Mutating an antibody against a helix-turn-helix domain protein

Target, a helix-turn-helix domain protein from Alphaproteobacteria (residues unprefixed): MLAKMGQAQSSETTELRQAAGAWMREAREARGISQRELAKLLQLDYYTFISQLENGRGRIPPNRYRDWAEALGMDHKIFAKQLLMYYDPVTYEILFADDVTAAGHQEG

Starting antibody Fv (heavy chain H: and light chain L:, each numbered sequentially): VH: QITLKESGPTLVKPTQTLTLTCTVSGFSLIAYPMNWIRQPPGKALEWLGVILTPTFIFYNAAFMSRLTITKDNSKNQVVLTMNNMDPVDTATYYCARNNGPVFSLSFGYWGQGTLVTVSS VL: DIQMTQSPSSLSASVGDRVTITCKASQDIKNNLAWYQQKPGKAPKLLIYDTSTRATGVPDRFSGSGYGTDFTFTISSLQPEDIATYFCQQDLRWRFTFGQGTKLEIK

Backbone model:
């Protein structure tokens, strides 16, 4: 019964993957590089993988986050946090939605 | 060319519901969290809330009981609904997008704002 | 929420002067601090993010510094077009908060 919790493709999961893809495309275009150039920076055999990601299909493997952040000219922590928002919004909410409560203990 | 434009009524009576629409262009709305911020005349900015998806929404606690934000990516629209308006809610209302694609959470793009007056 | 306190609340200076505005956070926000310019009747304009990074198209005379809880915004040589209210904002967390603003006038 837990298969749906981790792996189910839903309309929300599809929308989040499309959001991540659109975000990656805009980040790449802001650097002024093509999908082929990005694939070369990442040492990927297939630039079509980047095209698929940008269209909301698949995800960046977690072990490549540092390489992708550097290729896109982003801070590693900001990049990982941004991807967590798209790829695992439940974990993102657990870690960051209560930051004020958890961090503050309501003290100055 | 990134643009954001707020539209909706400029005069609302106390207890009525305010509905404002932010219409955007020049970027992929689906990719970005979108924010509503208001500014009472002569006062500081107040952040109201942010939406990325129907299940990824944060509201300012002071407003969350009467605030709803929705996002229609196909229409390039973000909608603010605020119930039970009071004269203290008189403010200029802005929609805003974060600064990107070098992704900070600061607001790099703002609409021109719309003044909403709440009075009898 | 993280409270942002600016000082001074208003400031009057001459063209060519160095202007300094400070912003204090109620808790450690590291470098997650932005500065905005708002002219009367206009939306805020982002000037500086991540404490010291100028947004695209922002002149060199605008700069920022700080870390943790204490932040400074500087205009190195005030120009007539710099008449505005200036705000700081923490962007550490999604529940963003703003300073009260500093109104800058030119003598």
């Amino acid at each position: 019964m837990l298969a749906k919790m981790g792996q189910a493709q839903s309309s929300e999961t599809t929308e989040l993957r499309q959001a991540a893809g659109a975000w990656m495309r805009e980040a790449r275009e802001a650097r002024g590089i093509s999908q082929r150039e990005l694939a070369k920076l990442l040492q990927l055999d297939y630039y079509t993988f980047i095209s698929q990601l940008e269209n909301g299909r698949g995800r960046i493997p977690p072990n490549r986050y540092r390489d992708w952040a550097e290729a896109l000219g982003m801070d590693h922590k900001i990049f990982a946090k941004q991807l967590l928002m798209y790829y695992d919004p439940v974990t993102y909410e657990i870690l960051f939605a209560d930051d004020v409560t958890a961090a503050g203990h309501q003290e100055g | 060319q990134i643009t954001l434009k707020e539209s909706g009524p400029t005069l609302v009576k106390p207890t009525q519901t305010l509905t404002l629409t932010c219409t955007v262009s020049g970027f992929s709305l689906i990719a970005y969290p979108m924010n509503w911020i208001r500014q009472p005349p002569g006062k500081a900015l107040e952040w109201l809330g942010v939406i990325l998806t129907p299940t990824f929404i944060f509201y300012n606690a002071a407003f969350m009981s009467r605030l709803t934000i929705t996002k229609d990516n196909s229409k390039n629209q973000v909608v603010l609904t605020m119930n039970n308006m009071d004269p203290v809610d008189t403010a200029t209302y802005y929609c805003a997008r974060n600064n990107g694609p070098v992704f900070s959470l600061s607001f790099g793009y703002w609409g021109q704002g719309t003044l909403v007056t709440v009075s009898s | 929420d993280i409270q942002m306190t600016q000082s001074p609340s208003s400031l009057s200076a001459s063209v060519g002067d160095r202007v300094t505005i400070t912003c204090k956070a109620s808790q450690d926000i590291k470098n997650n601090l932005a500065w905005y310019q708002q002219k009367p009747g206009k939306a805020p304009k982002l000037l500086i993010y991540d404490t010291s990074t100028r947004a695209t198209g922002v002149p060199d005379r605008f700069s920022g510094s700080g870390y943790g809880t204490d932040f400074t915004f500087t205009i190195s040589s005030l120009q007539p077009e710099d008449i505005a209210t200036y705000f700081c904002q923490q962007d550490l967390r999604w529940r963003f908060t703003f300073g009260q603003g500093t109104k800058l006038e030119i003598k």

All structures and binding effects described here are computed predictions, not measurements.

1. How does H:A31S + H:F58T affect the thermodynamic favourability of binding? Prediction: It drops sharply, so the starting design remains the incumbent. In that design, H:Ala31 in CDR-H1 nestles against the target's Ala22 and Trp23 and makes a backbone hydrogen bond to Tyr86, while H:Phe58 in CDR-H2 covers Glu93 and Ala97. The variant has no reliable pose. Either polar replacement could spoil this packing.

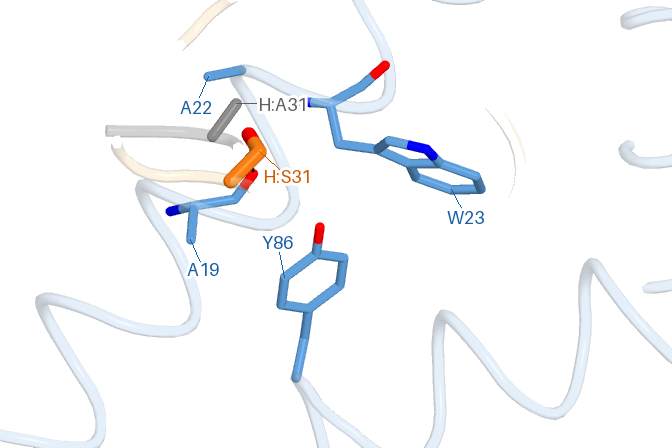
H:A31S beside Ala22, Trp23 and Tyr86, with the old side chain gray, the new one orange and target residues blue. In every panel, a dashed line is a polar contact in that particular model; a bond that most other predictions lack is treated as absent in the text.

2. Does H:P54N + H:T55K + H:F103V push affinity up or down? Prediction: Far down. H:Thr55 in CDR-H2 originally hydrogen-bonds to Glu12, while H:Pro54 grazes Glu12 and Glu15, and H:Phe103 in CDR-H3 grazes Ile78. Lysine seems a reasonable partner for glutamate, but with three mutations and no dependable model of the complex, the cause is unclear.

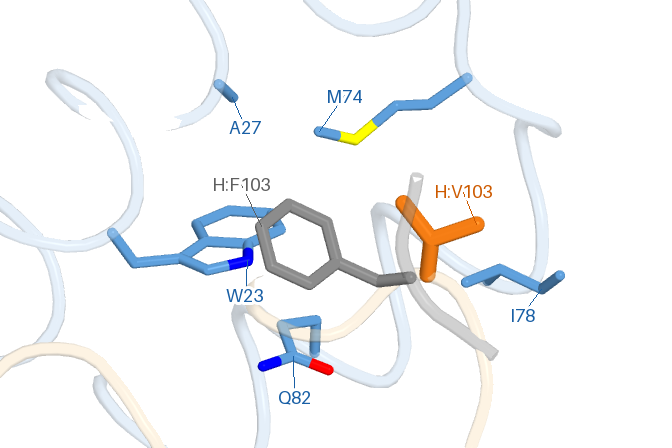
H:F103V overlaid on the incumbent's pose, near Trp23, Ile78 and Gln82.

3. Would H:L52E make a stronger or weaker binder? Prediction: Much weaker. H:Leu52 in CDR-H2 rests on Met85 and Tyr86, and the variant cannot be placed with confidence. Burying a negative charge against this hydrophobic patch probably costs hydration that nothing repays.

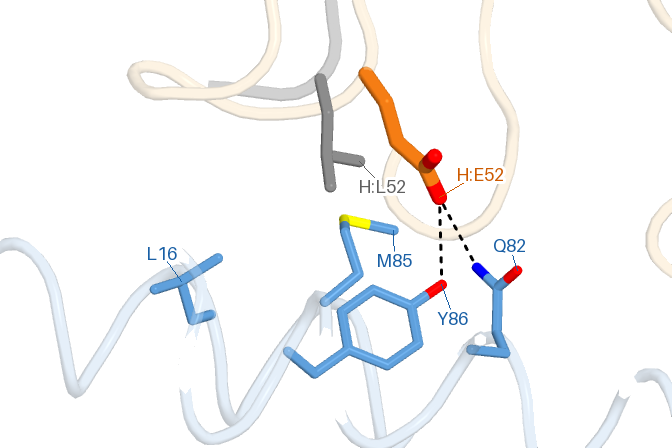
H:L52E with Leu16, Met85 and Tyr86.

4. Would H:A31L hurt the binder's grip on the target? Prediction: Yes, severely. H:Ala31 lies against the helix bearing Ala22 and Trp23. No trustworthy pose emerges with leucine, whose bulk may prevent the close approach needed for the backbone bond to Tyr86.

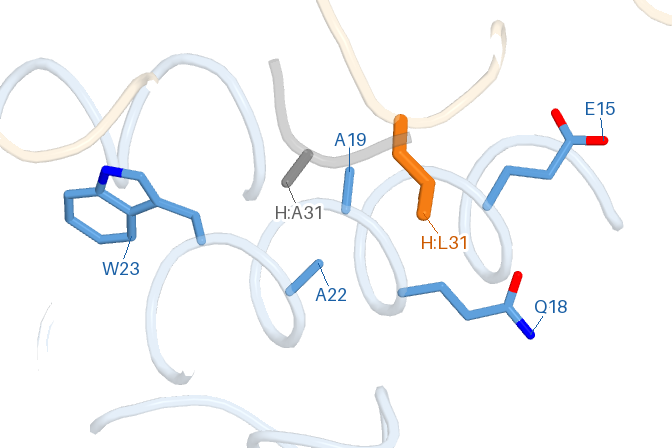
H:A31L with Ala19, Ala22 and Trp23.

5. Does the L:L92H variant bind more tightly than the incumbent? Prediction: No, binding is essentially unchanged, and the mutation is not kept. L:Leu92 in CDR-L3 only brushes Lys81. The pose shifts and histidine brushes Phe96 instead, suggesting that neither side chain contributes much.

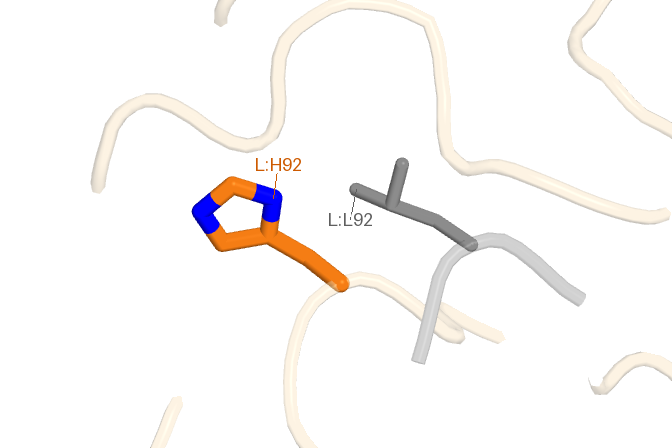
L:L92H, with no target residue close enough to draw.

6. What does H:A31I do to the favourability of binding? Prediction: It goes down. Isoleucine puts a branched side chain where alanine meets Ala22 and Trp23, and the resulting pose is uncertain. As with leucine, limited room is the likely obstacle.

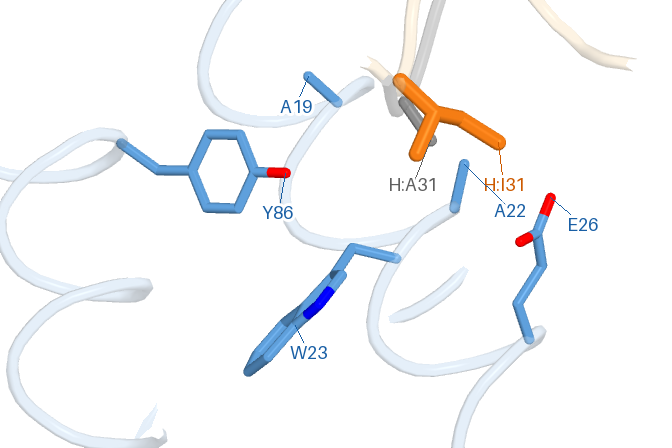
H:A31I with Ala22, Trp23 and Tyr86.

7. Which way does H:G100L + H:P101N move affinity? Prediction: Up, and this variant becomes the incumbent. In CDR-H3, H:Gly100 has no lasting contact, whereas leucine reaches Trp23, Gln82 and Met85. H:Pro101 leans on Ala27 and Ala30, whereas asparagine only skims Trp23 and Ile78. The pose shifts: H:Leu52 leaves Tyr86, but H:Phe103 gains packing against Lys77 and Ile78 and a backbone hydrogen bond to Lys81. Added hydrophobic burial and a loop freed from proline may both help.

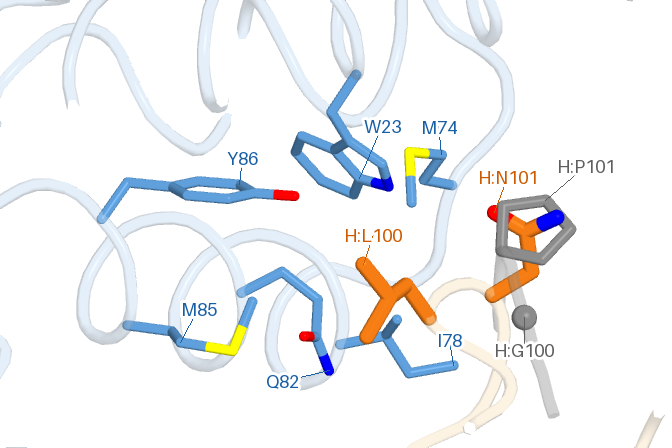
H:G100L + H:P101N near Trp23, Ile78, Gln82 and Met85, with the earlier binder overlaid on the variant's pose.

8. Is the binder stronger or weaker with H:P33F + H:L105Y + L:L92Y? Prediction: Much weaker. H:Pro33 sits against Met85, while H:Leu105 lightly touches Lys81, Tyr92 and Phe96, and L:Leu92 just reaches Phe96. Three new aromatic rings may overcrowd this region, though there is no reliable pose to confirm it.

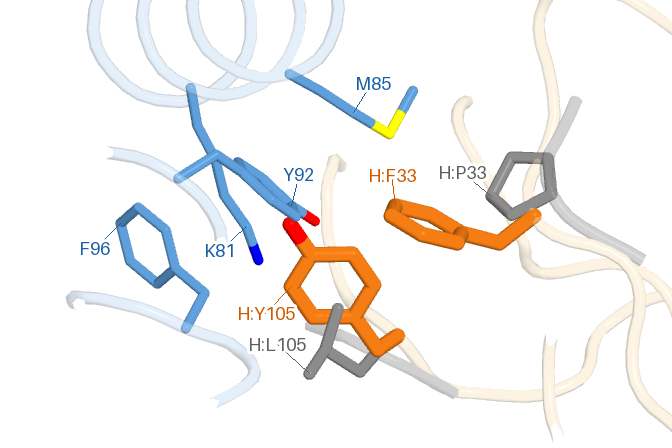
H:P33F + H:L105Y overlaid on the incumbent's pose, near Lys81, Met85, Tyr92 and Phe96.

9. Would H:T53V + H:P54S loosen the binder's grip? Prediction: Yes, greatly. H:Thr53 hydrogen-bonds to Glu12 and lies against it and Leu16. Valine has a similar shape but lacks the hydroxyl, and replacing the lightly contacting H:Pro54 may make CDR-H2 more flexible. Either could matter, and the variant's placement is unresolved.

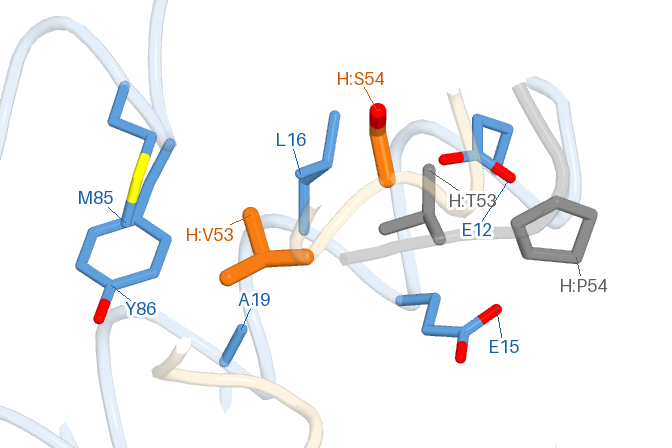
H:T53V + H:P54S overlaid on the incumbent's pose, near Glu12, Glu15 and Leu16.

10. Does the L:W94Y variant bind more tightly than the incumbent? Prediction: Yes, and it is carried forward. L:Trp94 in CDR-L3 lies against Tyr92 and Ala97. Tyrosine meets Phe96, Ala97 and Val100 and forms a backbone-to-backbone hydrogen bond with Phe96, perhaps because the smaller ring lets the chains approach.
Elsewhere, H:Ile57 gains a backbone bond with Ala103, H:Leu52 regains Tyr86 and H:Pro54 settles on Glu15. In exchange, H:Ile30 and H:Asn73 lose Glu15, and L:Arg93 loses Asp98.

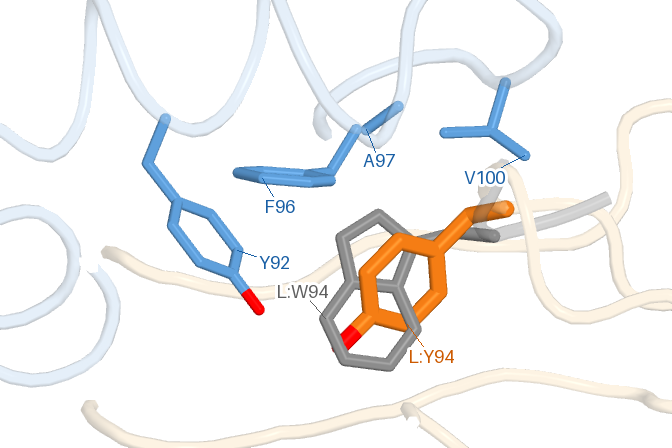
L:W94Y with Tyr92, Phe96, Ala97 and Val100.

11. How is the favourability of binding affected by H:N101Y + L:L92Y? Prediction: It falls steeply. Both original residues make only glancing contacts. H:Tyr101 finds no steady partner, and L:Tyr92 merely brushes Lys81 and Phe96. CDR-H2 also loses contacts with Glu15, Val100 and Ala103, so the harm may be indirect, since the local contacts explain little.

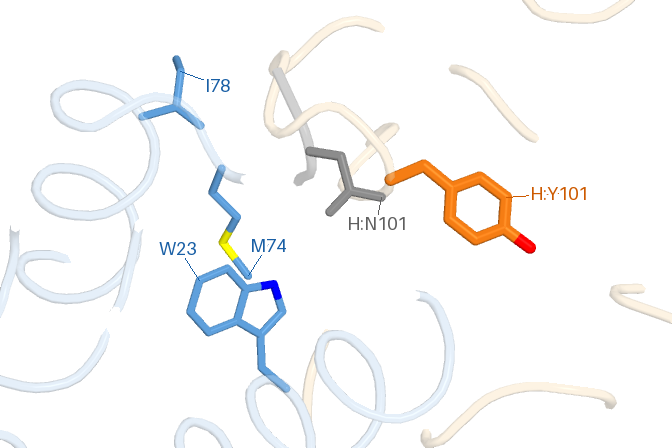
H:N101Y with Trp23, Met74 and Ile78.

12. Does H:Y32K + H:L100S send affinity up or down? Prediction: Far down. H:Tyr32 presses against Glu26 and hydrogen-bonds to it, while H:Leu100 covers Trp23, Gln82 and Met85. The variant yields no convincing pose. Lysine may not reproduce the ring's fit despite its complementary charge, and serine is probably too small and polar to replace leucine.

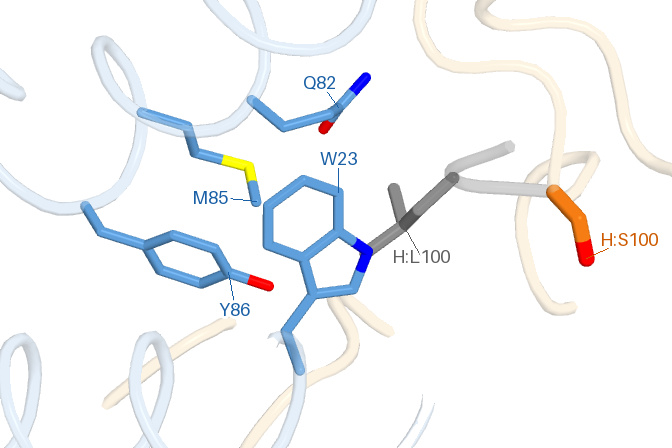
H:L100S overlaid on the incumbent's pose, near Trp23, Gln82 and Met85.

13. Would H:P54N + H:T55W + H:V102R give a stronger or weaker binder? Prediction: Much weaker. The mutations replace H:Pro54 against Glu15, H:Thr55 bonded to Glu12, and H:Val102 at the edge of Ile78 and Gln82. Tryptophan or arginine could be hard to accommodate, but without a dependable pose no single mutation can be blamed.

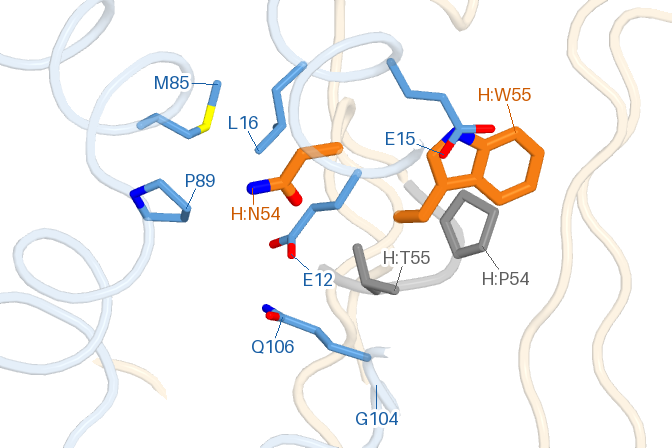
H:P54N + H:T55W overlaid on the incumbent's pose, near Glu12, Glu15 and Leu16.

14. Would H:Y32F hurt the binder's hold on the target? Prediction: Yes, it would weaken binding. Phenylalanine still meets Glu26 and adds Trp23, but the hydrogen bond to Glu26 disappears. H:Ser28 also loses a bond to Glu26, H:Phe103 its backbone bond to Lys81, and H:Leu105 its packing against Phe96. The hydroxyl thus appears to steady more than its own contact.

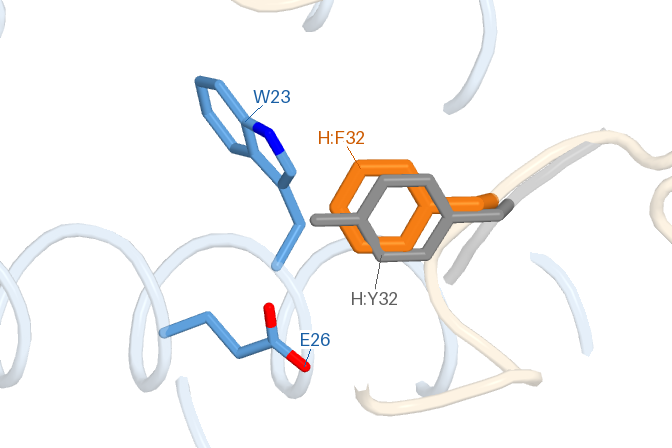
H:Y32F with Trp23 and Glu26.

15. Does H:P33A + H:L100G + H:F103I give tighter binding than the incumbent? Prediction: No, binding is far weaker. H:Pro33 contacts Met85, H:Leu100 spans Trp23, Gln82 and Met85, and H:Phe103 lies along Lys77, Ile78 and Lys81. Shrinking all three probably strips away central packing, and the variant has no well-defined pose.

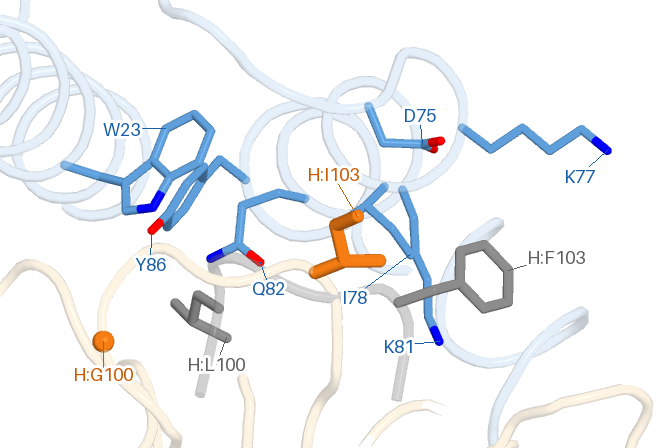
H:L100G + H:F103I with Trp23, Lys77, Ile78, Lys81 and Gln82.

16. How does the favourability of binding respond to H:V102L? Prediction: It goes down. Valine grazes Ile78 and Gln82, and leucine grazes only Ile78. The backbone bonds from H:Phe103 to Lys81 and H:Ile57 to Ala103 vanish, suggesting that this peripheral residue influences how the loops sit.

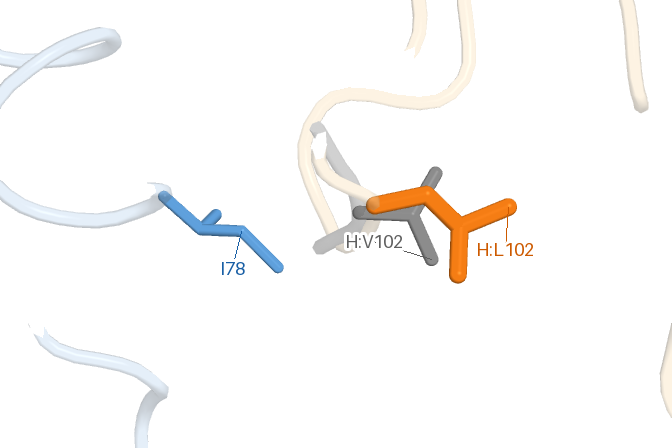
H:V102L with Ile78.

17. Does H:S28T + H:F56V + H:I57V raise or lower affinity? Prediction: It lowers it greatly. H:Ser28 hydrogen-bonds to Glu26, H:Phe56 fits against Met85, Pro89 and Tyr92, and H:Ile57 pairs backbones with Ala103. Losing the aromatic ring is a plausible cause, but that mutation is not tested alone and the new pose is unreliable.

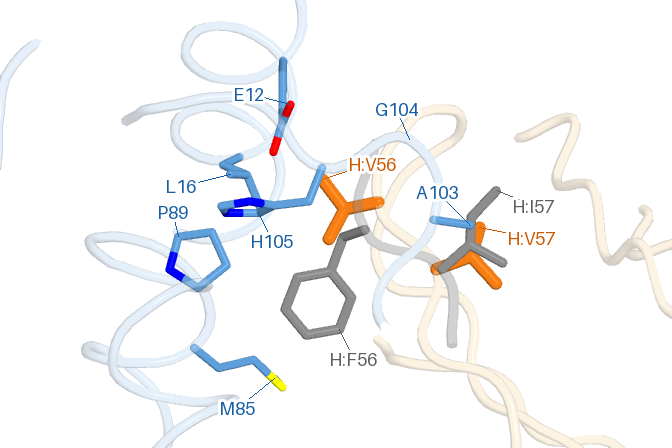
H:F56V + H:I57V with Met85, Pro89 and Ala103.

18. Would H:P54K + H:T55R + H:F58R make a stronger or weaker binder? Prediction: Stronger, and all three mutations are kept. H:Arg55 replaces threonine's hydrogen bond to Glu12 with a salt bridge. H:Arg58 trades packing against Glu93, Ala97, Val100 and Ala102 for a salt bridge to Glu93. H:Lys54 gives up proline's contact with Glu15 and finds no steady partner.
Elsewhere, H:Ile30 and H:Asn73 recover Glu15 and H:Phe103 gains Phe96, while H:Ala31 loses Ala22, H:Leu52 loses Tyr86 and H:Phe56 loses Met85. Charge complementarity probably drives the gain, though each mutation's share is unknown.

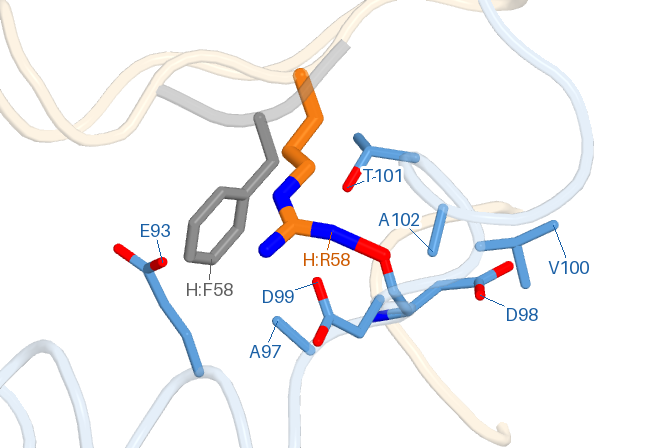
H:F58R with Glu93, Ala97, Val100 and Ala102.

The best design carries H:P54K + H:T55R + H:F58R + H:G100L + H:P101N + L:W94Y and is predicted to bind far better than the start: VH: QITLKESGPTLVKPTQTLTLTCTVSGFSLIAYPMNWIRQPPGKALEWLGVILTKRFIRYNAAFMSRLTITKDNSKNQVVLTMNNMDPVDTATYYCARNNLNVFSLSFGYWGQGTLVTVSS VL: DIQMTQSPSSLSASVGDRVTITCKASQDIKNNLAWYQQKPGKAPKLLIYDTSTRATGVPDRFSGSGYGTDFTFTISSLQPEDIATYFCQQDLRYRFTFGQGTKLEIK

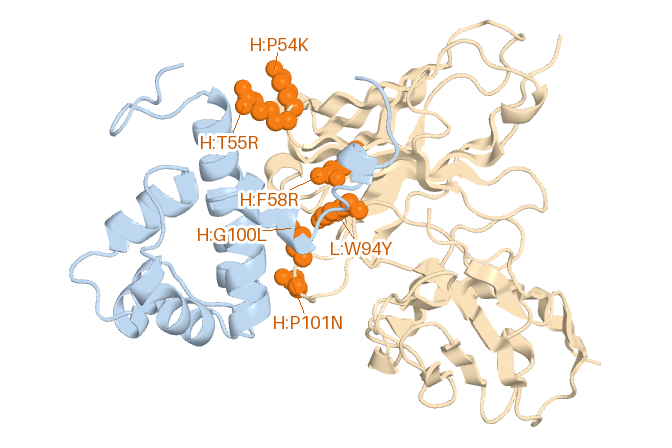
The final complex, with the target pale blue, the binder pale orange and the mutated side chains as orange spheres.

Against this target, the predictions favor a hydrophobic centre flanked by partners for its glutamates. H:Pro33, H:Leu52 and H:Leu100 gather around Met85, with H:Leu100 also reaching Trp23. Aromatic H:Phe103 lies along Lys77, Ile78 and Lys81, while H:Phe56 and L:Tyr94 meet Tyr92 and Ala97. Tyrosine is preferred to tryptophan at that light-chain position, the only gain traced to a single mutation.

Around this centre, the predictions favor hydroxyls at H:Ser28 and H:Tyr32 for Glu26, and a positively charged CDR-H2 in which H:Arg55 and H:Arg58 pair with Glu12 and Glu93. They argue against enlarging H:Ala31, making H:Leu52 acidic, removing the H:Tyr32 hydroxyl or lengthening H:Val102. With less certainty, because those mutations come in groups, they also discourage shrinking the central hydrophobic residues or adding aromatic bulk at positions that scarcely reach the target.